Target, Aspergillus profilin: MSWQNYVDTSLVGTGHVDKAAIISGTGDSTWASSPGFSLTTDEFGSFIAGFSDASSLHSNGVFIDGQKYQVVTANANTIYGKNGTEGVYAYKTKQAVVVAHSPDGVVHKTAADTVQALGEYLTGLGY

Starting design, a 64-residue minibinder: SNMSPEEQIEALIKKMGAKLQATSDKLEKAGGQSSKEFKKALFPIWKKFDKAQAKVEKEAAKNQ

Computed backbone of the complex, before any changes:
């Protein structure tokens, strides 16, 4: 399956997130993204470093697509951030980061579980 | 009619999307789901369609 198909079908197509991207783990390329959903190099760099330093993310928050989110949970593989009723979710594999956004009206845990499930699937494929 | 490899892959993606949406909706309605339950339900769907797409691509490469 192409990377764009994972974004379009396996993330956005579930209805639990409205925008998503898959980005190389180094942050130097976007493998796929939803229209109108892009992370700048600085946005990605800041939050990829936070997988190794969660306290920095909790202090600074994360910026995704120009919006700041307060980090609710973060560890070596996952980030969950919140801005009002909207959420952002990231899962780090060996080679990539799956990132998604949920709009108002979506249960944040369901969105996070969807992102984590795809991230773990890709990890099992060797990514 | 005979579909091109690109058309076959597009049809697989559409079918997979419908199945993923239906499965995700069932999981959400059940409430209290964990990432483990999402994996258990979604992994077989992803694996099946990845395999079907690889088969289409392999056959297309043979037929040049």
């Amino acid at each position: 399956m192409s990377w764009q198909n994972y974004v379009d079908t396996s993330l956005v197509g579930t209805g639990h997130v409205d925008k998503a991207a898959i980005i190389s783990g180094t942050g130097d390329s976007t493998w796929a993204s939803s229209p109108g959903f892009s992370l700048t190099t600085d946005e990605f760099g800041s939050f990829i470093a936070g997988f190794s330093d969660a306290s920095s993310l909790h202090s600074n928050g994360v910026f995704i697509d120009g919006q700041k989110y307060q980090v609710v949970t973060a560890n070596a593989n996952t980030i969950y951030g919140k801005n009002g009723t909207e959420g952002v979710y990231a899962y780090k594999t060996k080679q990539a980061v799956v990132v998604a956004h949920s709009p108002d009206g979506v249960v944040h845990k369901t969105a996070a579980d969807t992102v984590q499930a795809l991230g773990e699937y890709l990890t099992g494929l060797g990514y | 009619s005979n579909m091109s490899p690109e058309e076959q892959i597009e049809a697989l993606i559409k079918k997979m999307g419908a199945k993923l949406q239906a499965t995700s909706d069932k999981l959400e309605k059940a409430g209290g789901q964990s990432s483990k339950e999402f994996k258990k339900a979604l992994f077989p769907i992803w694996k099946k369609f990845d395999k079907a797409q690889a088969k289409v691509e392999k056959e297309a490469a043979k037929n040049q």

The site on profilin comprised two helical stretches, Asn5 to Thr14 and Lys109 to Tyr121, together with the loop residues Met1, His16 and Val107. All structures and binding outcomes described here were predicted by computer, and none was measured. Each mutant was built on the best design so far, called the parent, and compared with it.

## Mutant 1

M16Y, Q21K, F43V and W46F together gave a far better predicted binder, which became the parent. The starting design could not be placed reliably on the target. In the mutant, Phe46 on binder helix 2 lay against target Ser10, Ala117, Leu118 and Tyr121, a largely nonpolar patch suited to an aromatic ring, and binder Val43 also met that tyrosine. On binder helix 1, Lys21 rested on target Thr14, while Tyr16 only grazed target Thr9. The gain could not be assigned to any one change.

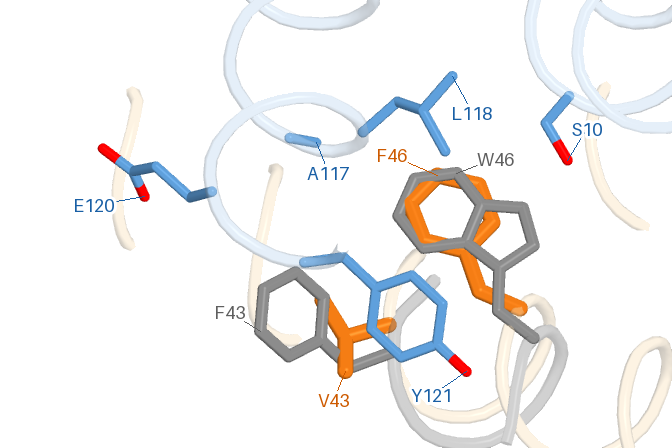
W46F and F43V beside target Ser10, Ala117, Leu118 and Tyr121, with old side chains in gray, new ones in orange and target residues in blue. Only one of the repeated predictions is pictured each time, with dashes for its possible hydrogen bonds; some don't hold up in repeat predictions, and the text doesn't count them.

## Mutant 2

K21R, V43M and D50A made a poorer predicted binder and were dropped. Binder Arg21 and Met43 kept the contacts with target Thr14 and Tyr121, respectively. On helix 2, Ala50 could not form the hydrogen bonds that Asp50 had made to target Tyr6 and Tyr121, and binder Lys47 lost contact with the latter. These losses may have contributed, although the changes were not separated.

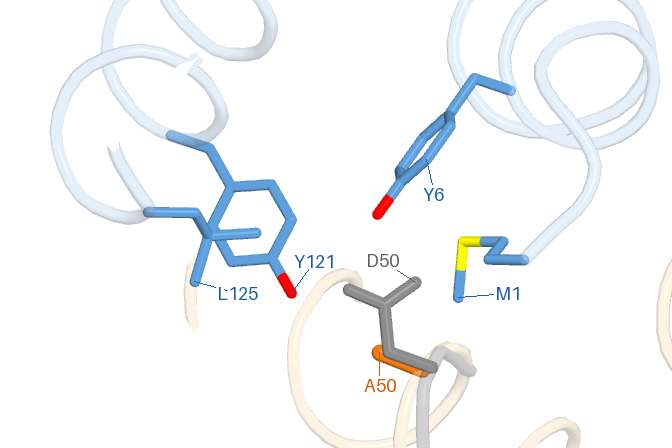
D50A with target Met1, Tyr6 and Tyr121.

## Mutant 3

With K21N, S24T, Q33W and K47W, the design was a poorer predicted binder, so the parent stayed. Binder Asn21 and Thr24 gained hydrogen bonds to the backbone of target Thr14. Trp33, in the binder's loop, added packing against target Lys109 and Thr110 and a hydrogen bond to Asp113, while binder Trp47 remained on target Tyr121. The added contacts did not explain the decline.

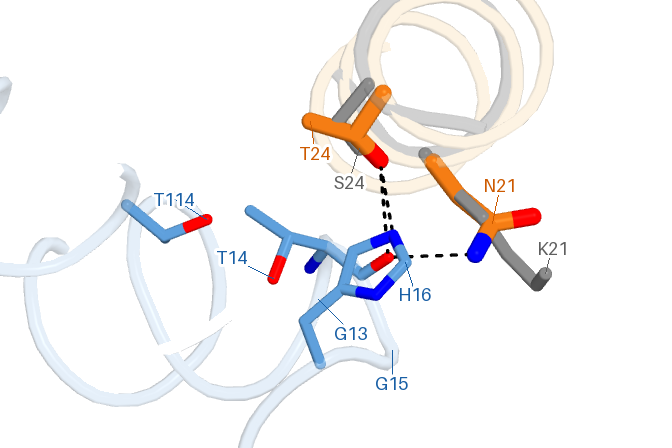
S24T and K21N near target Thr14 and His16.

## Mutant 4

Q53V alone produced a better predicted binder and was carried forward. Gln53, on binder helix 2, had hydrogen-bonded to target Asn5, which valine hardly reached, and binder Ile13 now met target Asp8 and Thr9. The smaller nonpolar side chain may have let the helices settle more favorably, outweighing the lost bond.

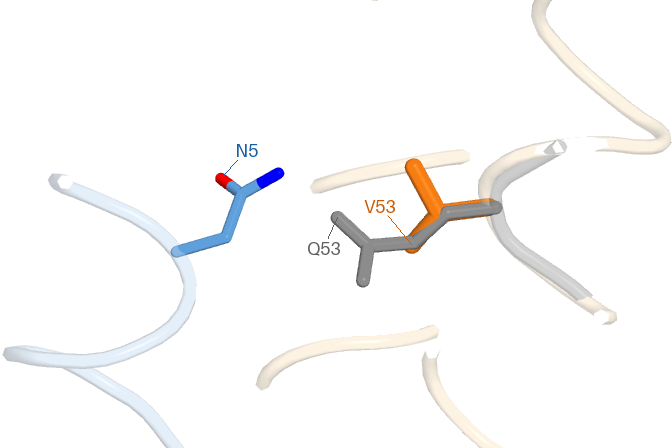
Q53V beside target Asn5.

## Mutant 5

Combining I13V, F46Y and D50S yielded a better predicted binder, and all three entered the parent. Binder Tyr46 preserved the ring's packing and added a hydrogen bond to the backbone of target Leu118. Val13, on binder helix 1, touched target Asn5 as well as Asp8 and Thr9. Binder Ser50 gave up the hydrogen bonds to target Tyr6 and Tyr121, while binder Phe49 and Val53 gained contact with target Met1. The Asp50 bonds therefore appeared dispensable in this setting.

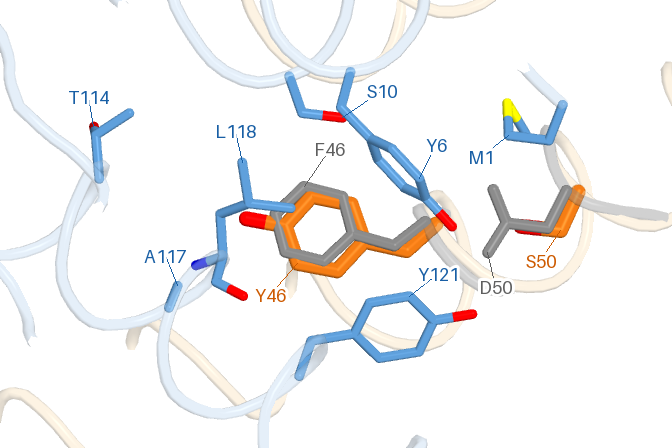
F46Y and D50S among target Tyr6, Ser10, Leu118 and Tyr121.

## Mutant 6

V13I, K21R, D25L and K47R left predicted binding about the same and were not kept. Binder Ile13 no longer reached target Asn5, and binder Leu25 replaced a hydrogen bond to target His16 with packing. Both arginines, long and positively charged like the lysines they replaced, retained the contacts with target Thr14 and Tyr121.

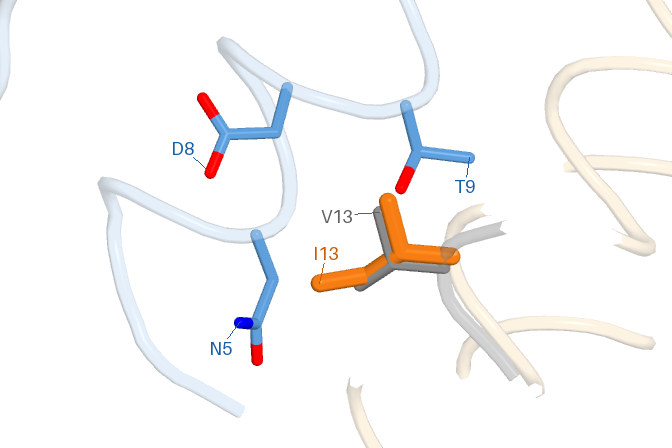
V13I with target Asn5, Asp8 and Thr9.

## Mutant 7

The V13A mutant was a poorer predicted binder and was set aside. Valine had fitted against target Asn5, Asp8 and Thr9, whereas alanine only brushed Thr9. Binder Glu57 also lost its hydrogen bond to the backbone of target Met1. A methyl group was probably too small to fill this space.

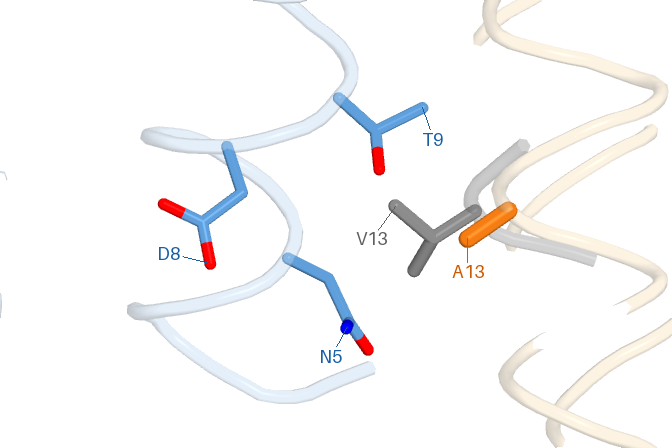
V13A facing target Asn5, Asp8 and Thr9.

## Mutant 8

Y46F resulted in a poorer predicted binder, and tyrosine was retained. Phenylalanine covered the same target patch but lacked the hydroxyl that bonded to the backbone of target Leu118. Binder Phe38 and Lys39 also lost contact with target Thr114 and Ala117, respectively. This single change suggested that the hydroxyl helped to seat binder helix 2.

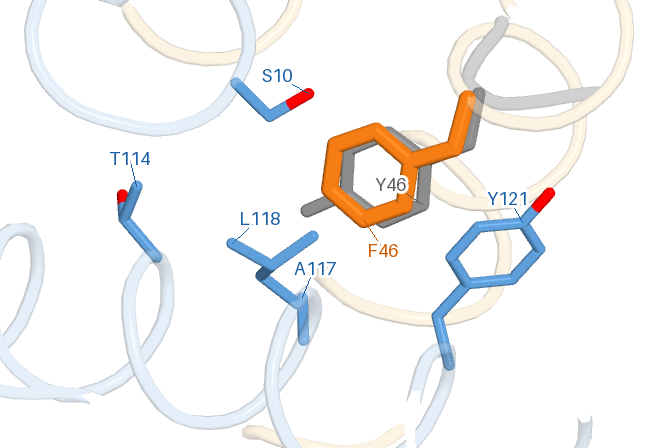
Y46F against target Ser10, Ala117, Leu118 and Tyr121.

## Mutant 9

S24Y, E28L and F38L gave a far poorer predicted binder, which was discarded. In the parent, Ser24 had hydrogen-bonded to target His16 and Glu28 to target Thr110, while Phe38 lay across target Thr110, Asp113 and Thr114. The mutant had no reliable modelled placement. Crowding at binder position 24, lost polar bonds and removal of the ring at 38 were all possible causes.

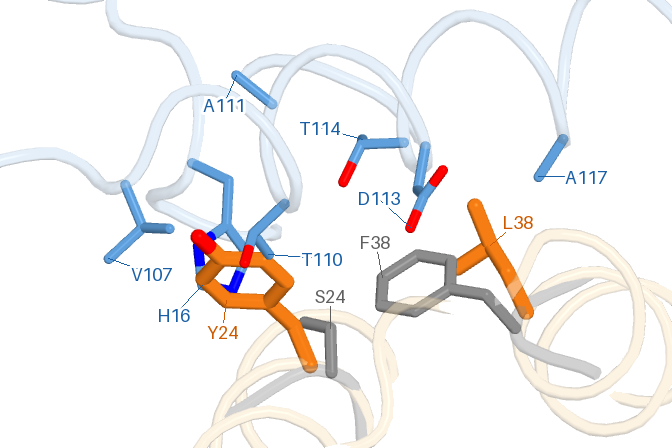
S24Y and F38L overlaid on the parent's pose, near target His16, Thr110, Asp113 and Thr114.

## Mutant 10

After V13I, K39S and S50D, the design was neither a better nor a poorer predicted binder, and the parent stood. Binder Ile13 kept all of valine's partners, and Ser39 replaced the salt bridge to target Glu120 with a hydrogen bond. Binder Asp50 regained its bonds to target Tyr6 and Tyr121, but binder Phe38, Val43 and Phe49 each lost some packing. Gains and losses may have cancelled.

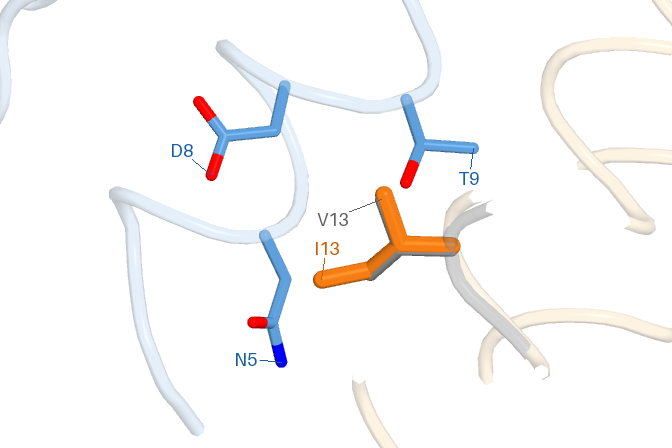
V13I alongside target Asn5, Asp8 and Thr9.

## Mutant 11

I9V made little difference to predicted binding and was not adopted. Either side chain at this position on binder helix 1 only skimmed target Asn5, so shortening it probably removed little from the interface.

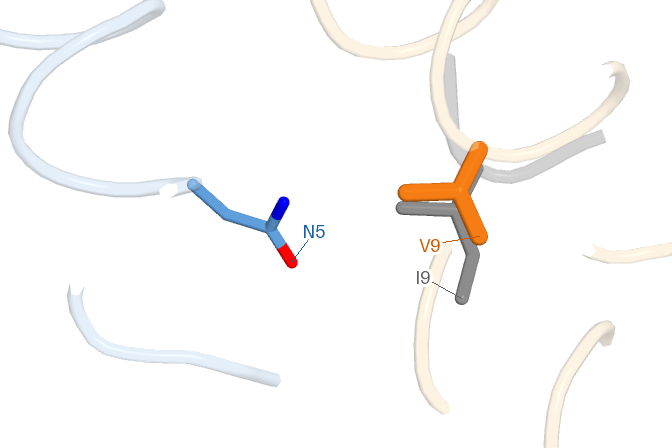
I9V near target Asn5.

## Mutant 12

The mutant carrying I9W, V13L, S35R and L42Y was a far poorer predicted binder and was rejected. The parent's Ile9 and Leu42 had lightly touched target Asn5 and Ala117, its Val13 had sat against the target's first helix, and its Ser35 had hydrogen-bonded to target Asp113. No dependable complex emerged for the mutant. Every change added bulk, so crowding was plausible, but no single position could be blamed.

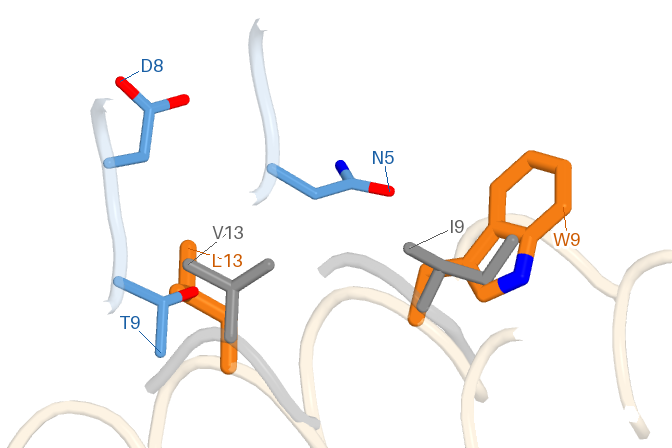
V13L and I9W superimposed on the parent's pose, with target Asn5, Asp8 and Thr9.

## Mutant 13

Y46L led to a far poorer predicted binder, leaving the parent in place. Leucine still met target Tyr121 but lost Ser10, Ala117 and Leu118, including the backbone hydrogen bond. New bonds from binder Ser50 to target Tyr6 and Tyr121 did not compensate. The shorter, branched side chain apparently could not span the patch.

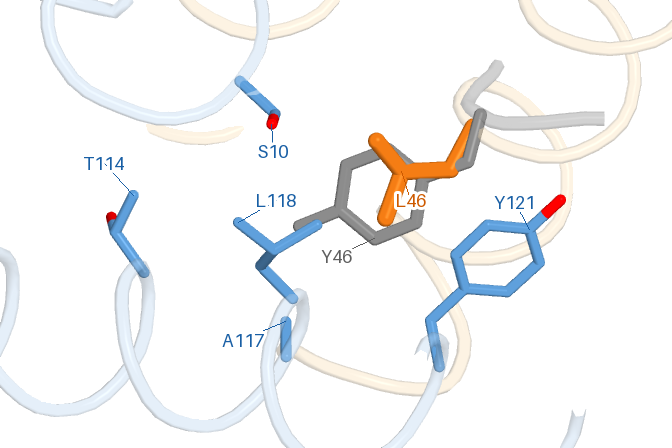
Y46L with target Ser10, Ala117, Leu118 and Tyr121.

## Mutant 14

A30E gave a comparable predicted binder and was not carried forward. Neither residue at this position on binder helix 1 made lasting contact with profilin, which probably explained the tolerance for a charge.

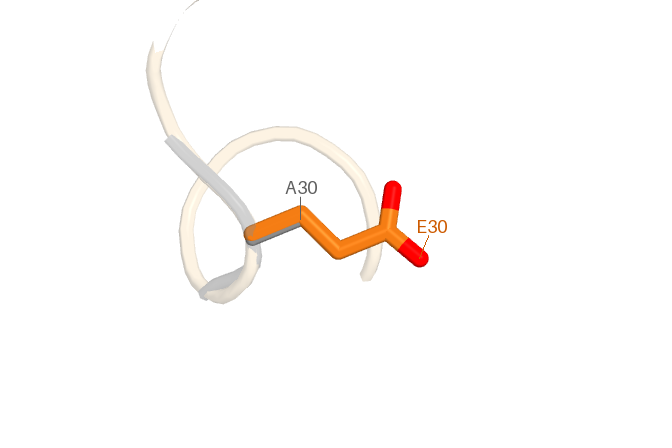
A30E, with no target residue close enough to be drawn.

## Mutant 15

I9S, G17Y and V43L produced a far poorer predicted binder and were dropped. The mutant's position on the target was uncertain. In the parent, Ile9 had grazed target Asn5, Val43 had rested on target Tyr121, and Gly17 on helix 1 had lain close to target Thr9, Gly13 and Thr14. A tyrosine in place of that glycine may have held the helices apart, although it was not tested alone.

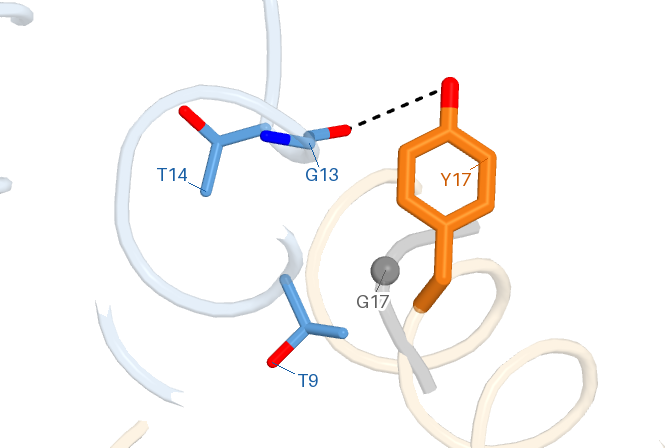
G17Y laid onto the parent's pose, beside target Thr9, Gly13 and Thr14.

## Mutant 16

With Y46M, the design was a far poorer predicted binder, and the parent was kept. Methionine reached target Ser10, Ala117, Leu118 and Tyr121 but made no hydrogen bond to Leu118. Phenylalanine had the same partners and cost less, suggesting that a flat, rigid ring mattered in addition to the hydroxyl.

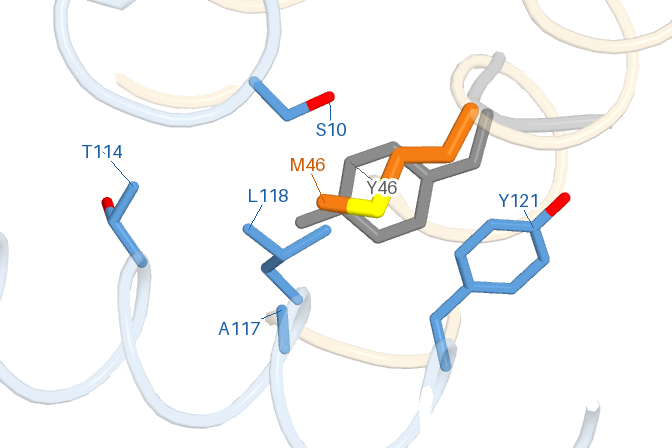
Y46M among target Ser10, Ala117, Leu118 and Tyr121.

## Final design and target preferences

Mutant 5 ranked highest and was a far better predicted binder than the start, from which it differed by I13V, M16Y, Q21K, F43V, W46Y, D50S and Q53V.

Final sequence: SNMSPEEQIEALVKKYGAKLKATSDKLEKAGGQSSKEFKKALVPIYKKFSKAVAKVEKEAAKNQ

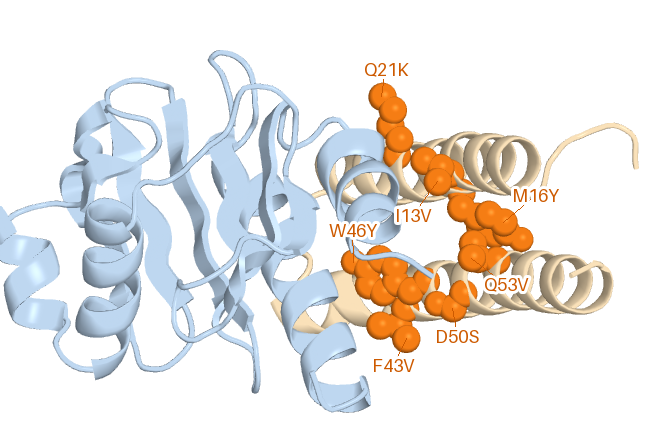
The final complex, with the target in pale blue, the binder in pale orange and side chains that differ from the start as orange spheres.

The predictions most clearly favored tyrosine at binder position 46, with its ring against target Ser10, Ala117, Leu118 and Tyr121 and its hydroxyl bonded to the Leu118 backbone. They also favored valine over glutamine at binder position 53, and a branched nonpolar residue at 13, where valine served and isoleucine appeared tolerated.

Other modelled contacts were not tested singly. Binder Leu20, Phe38, Val43 and Phe49 supplied nonpolar packing, supported by Lys21 and Lys47. Polar contacts linked binder Ser24 and Asp25 to target His16, and binder Glu28, Ser35 and Lys39 to target Thr110, Asp113 and Glu120, respectively.

The predictions disfavored leucine or methionine at binder position 46, alanine at 13, and combinations that put bulky residues in place of Gly17, Ser24 or Ser35. Overall, they appeared to favor a close fit between the helices over simply adding hydrogen bonds.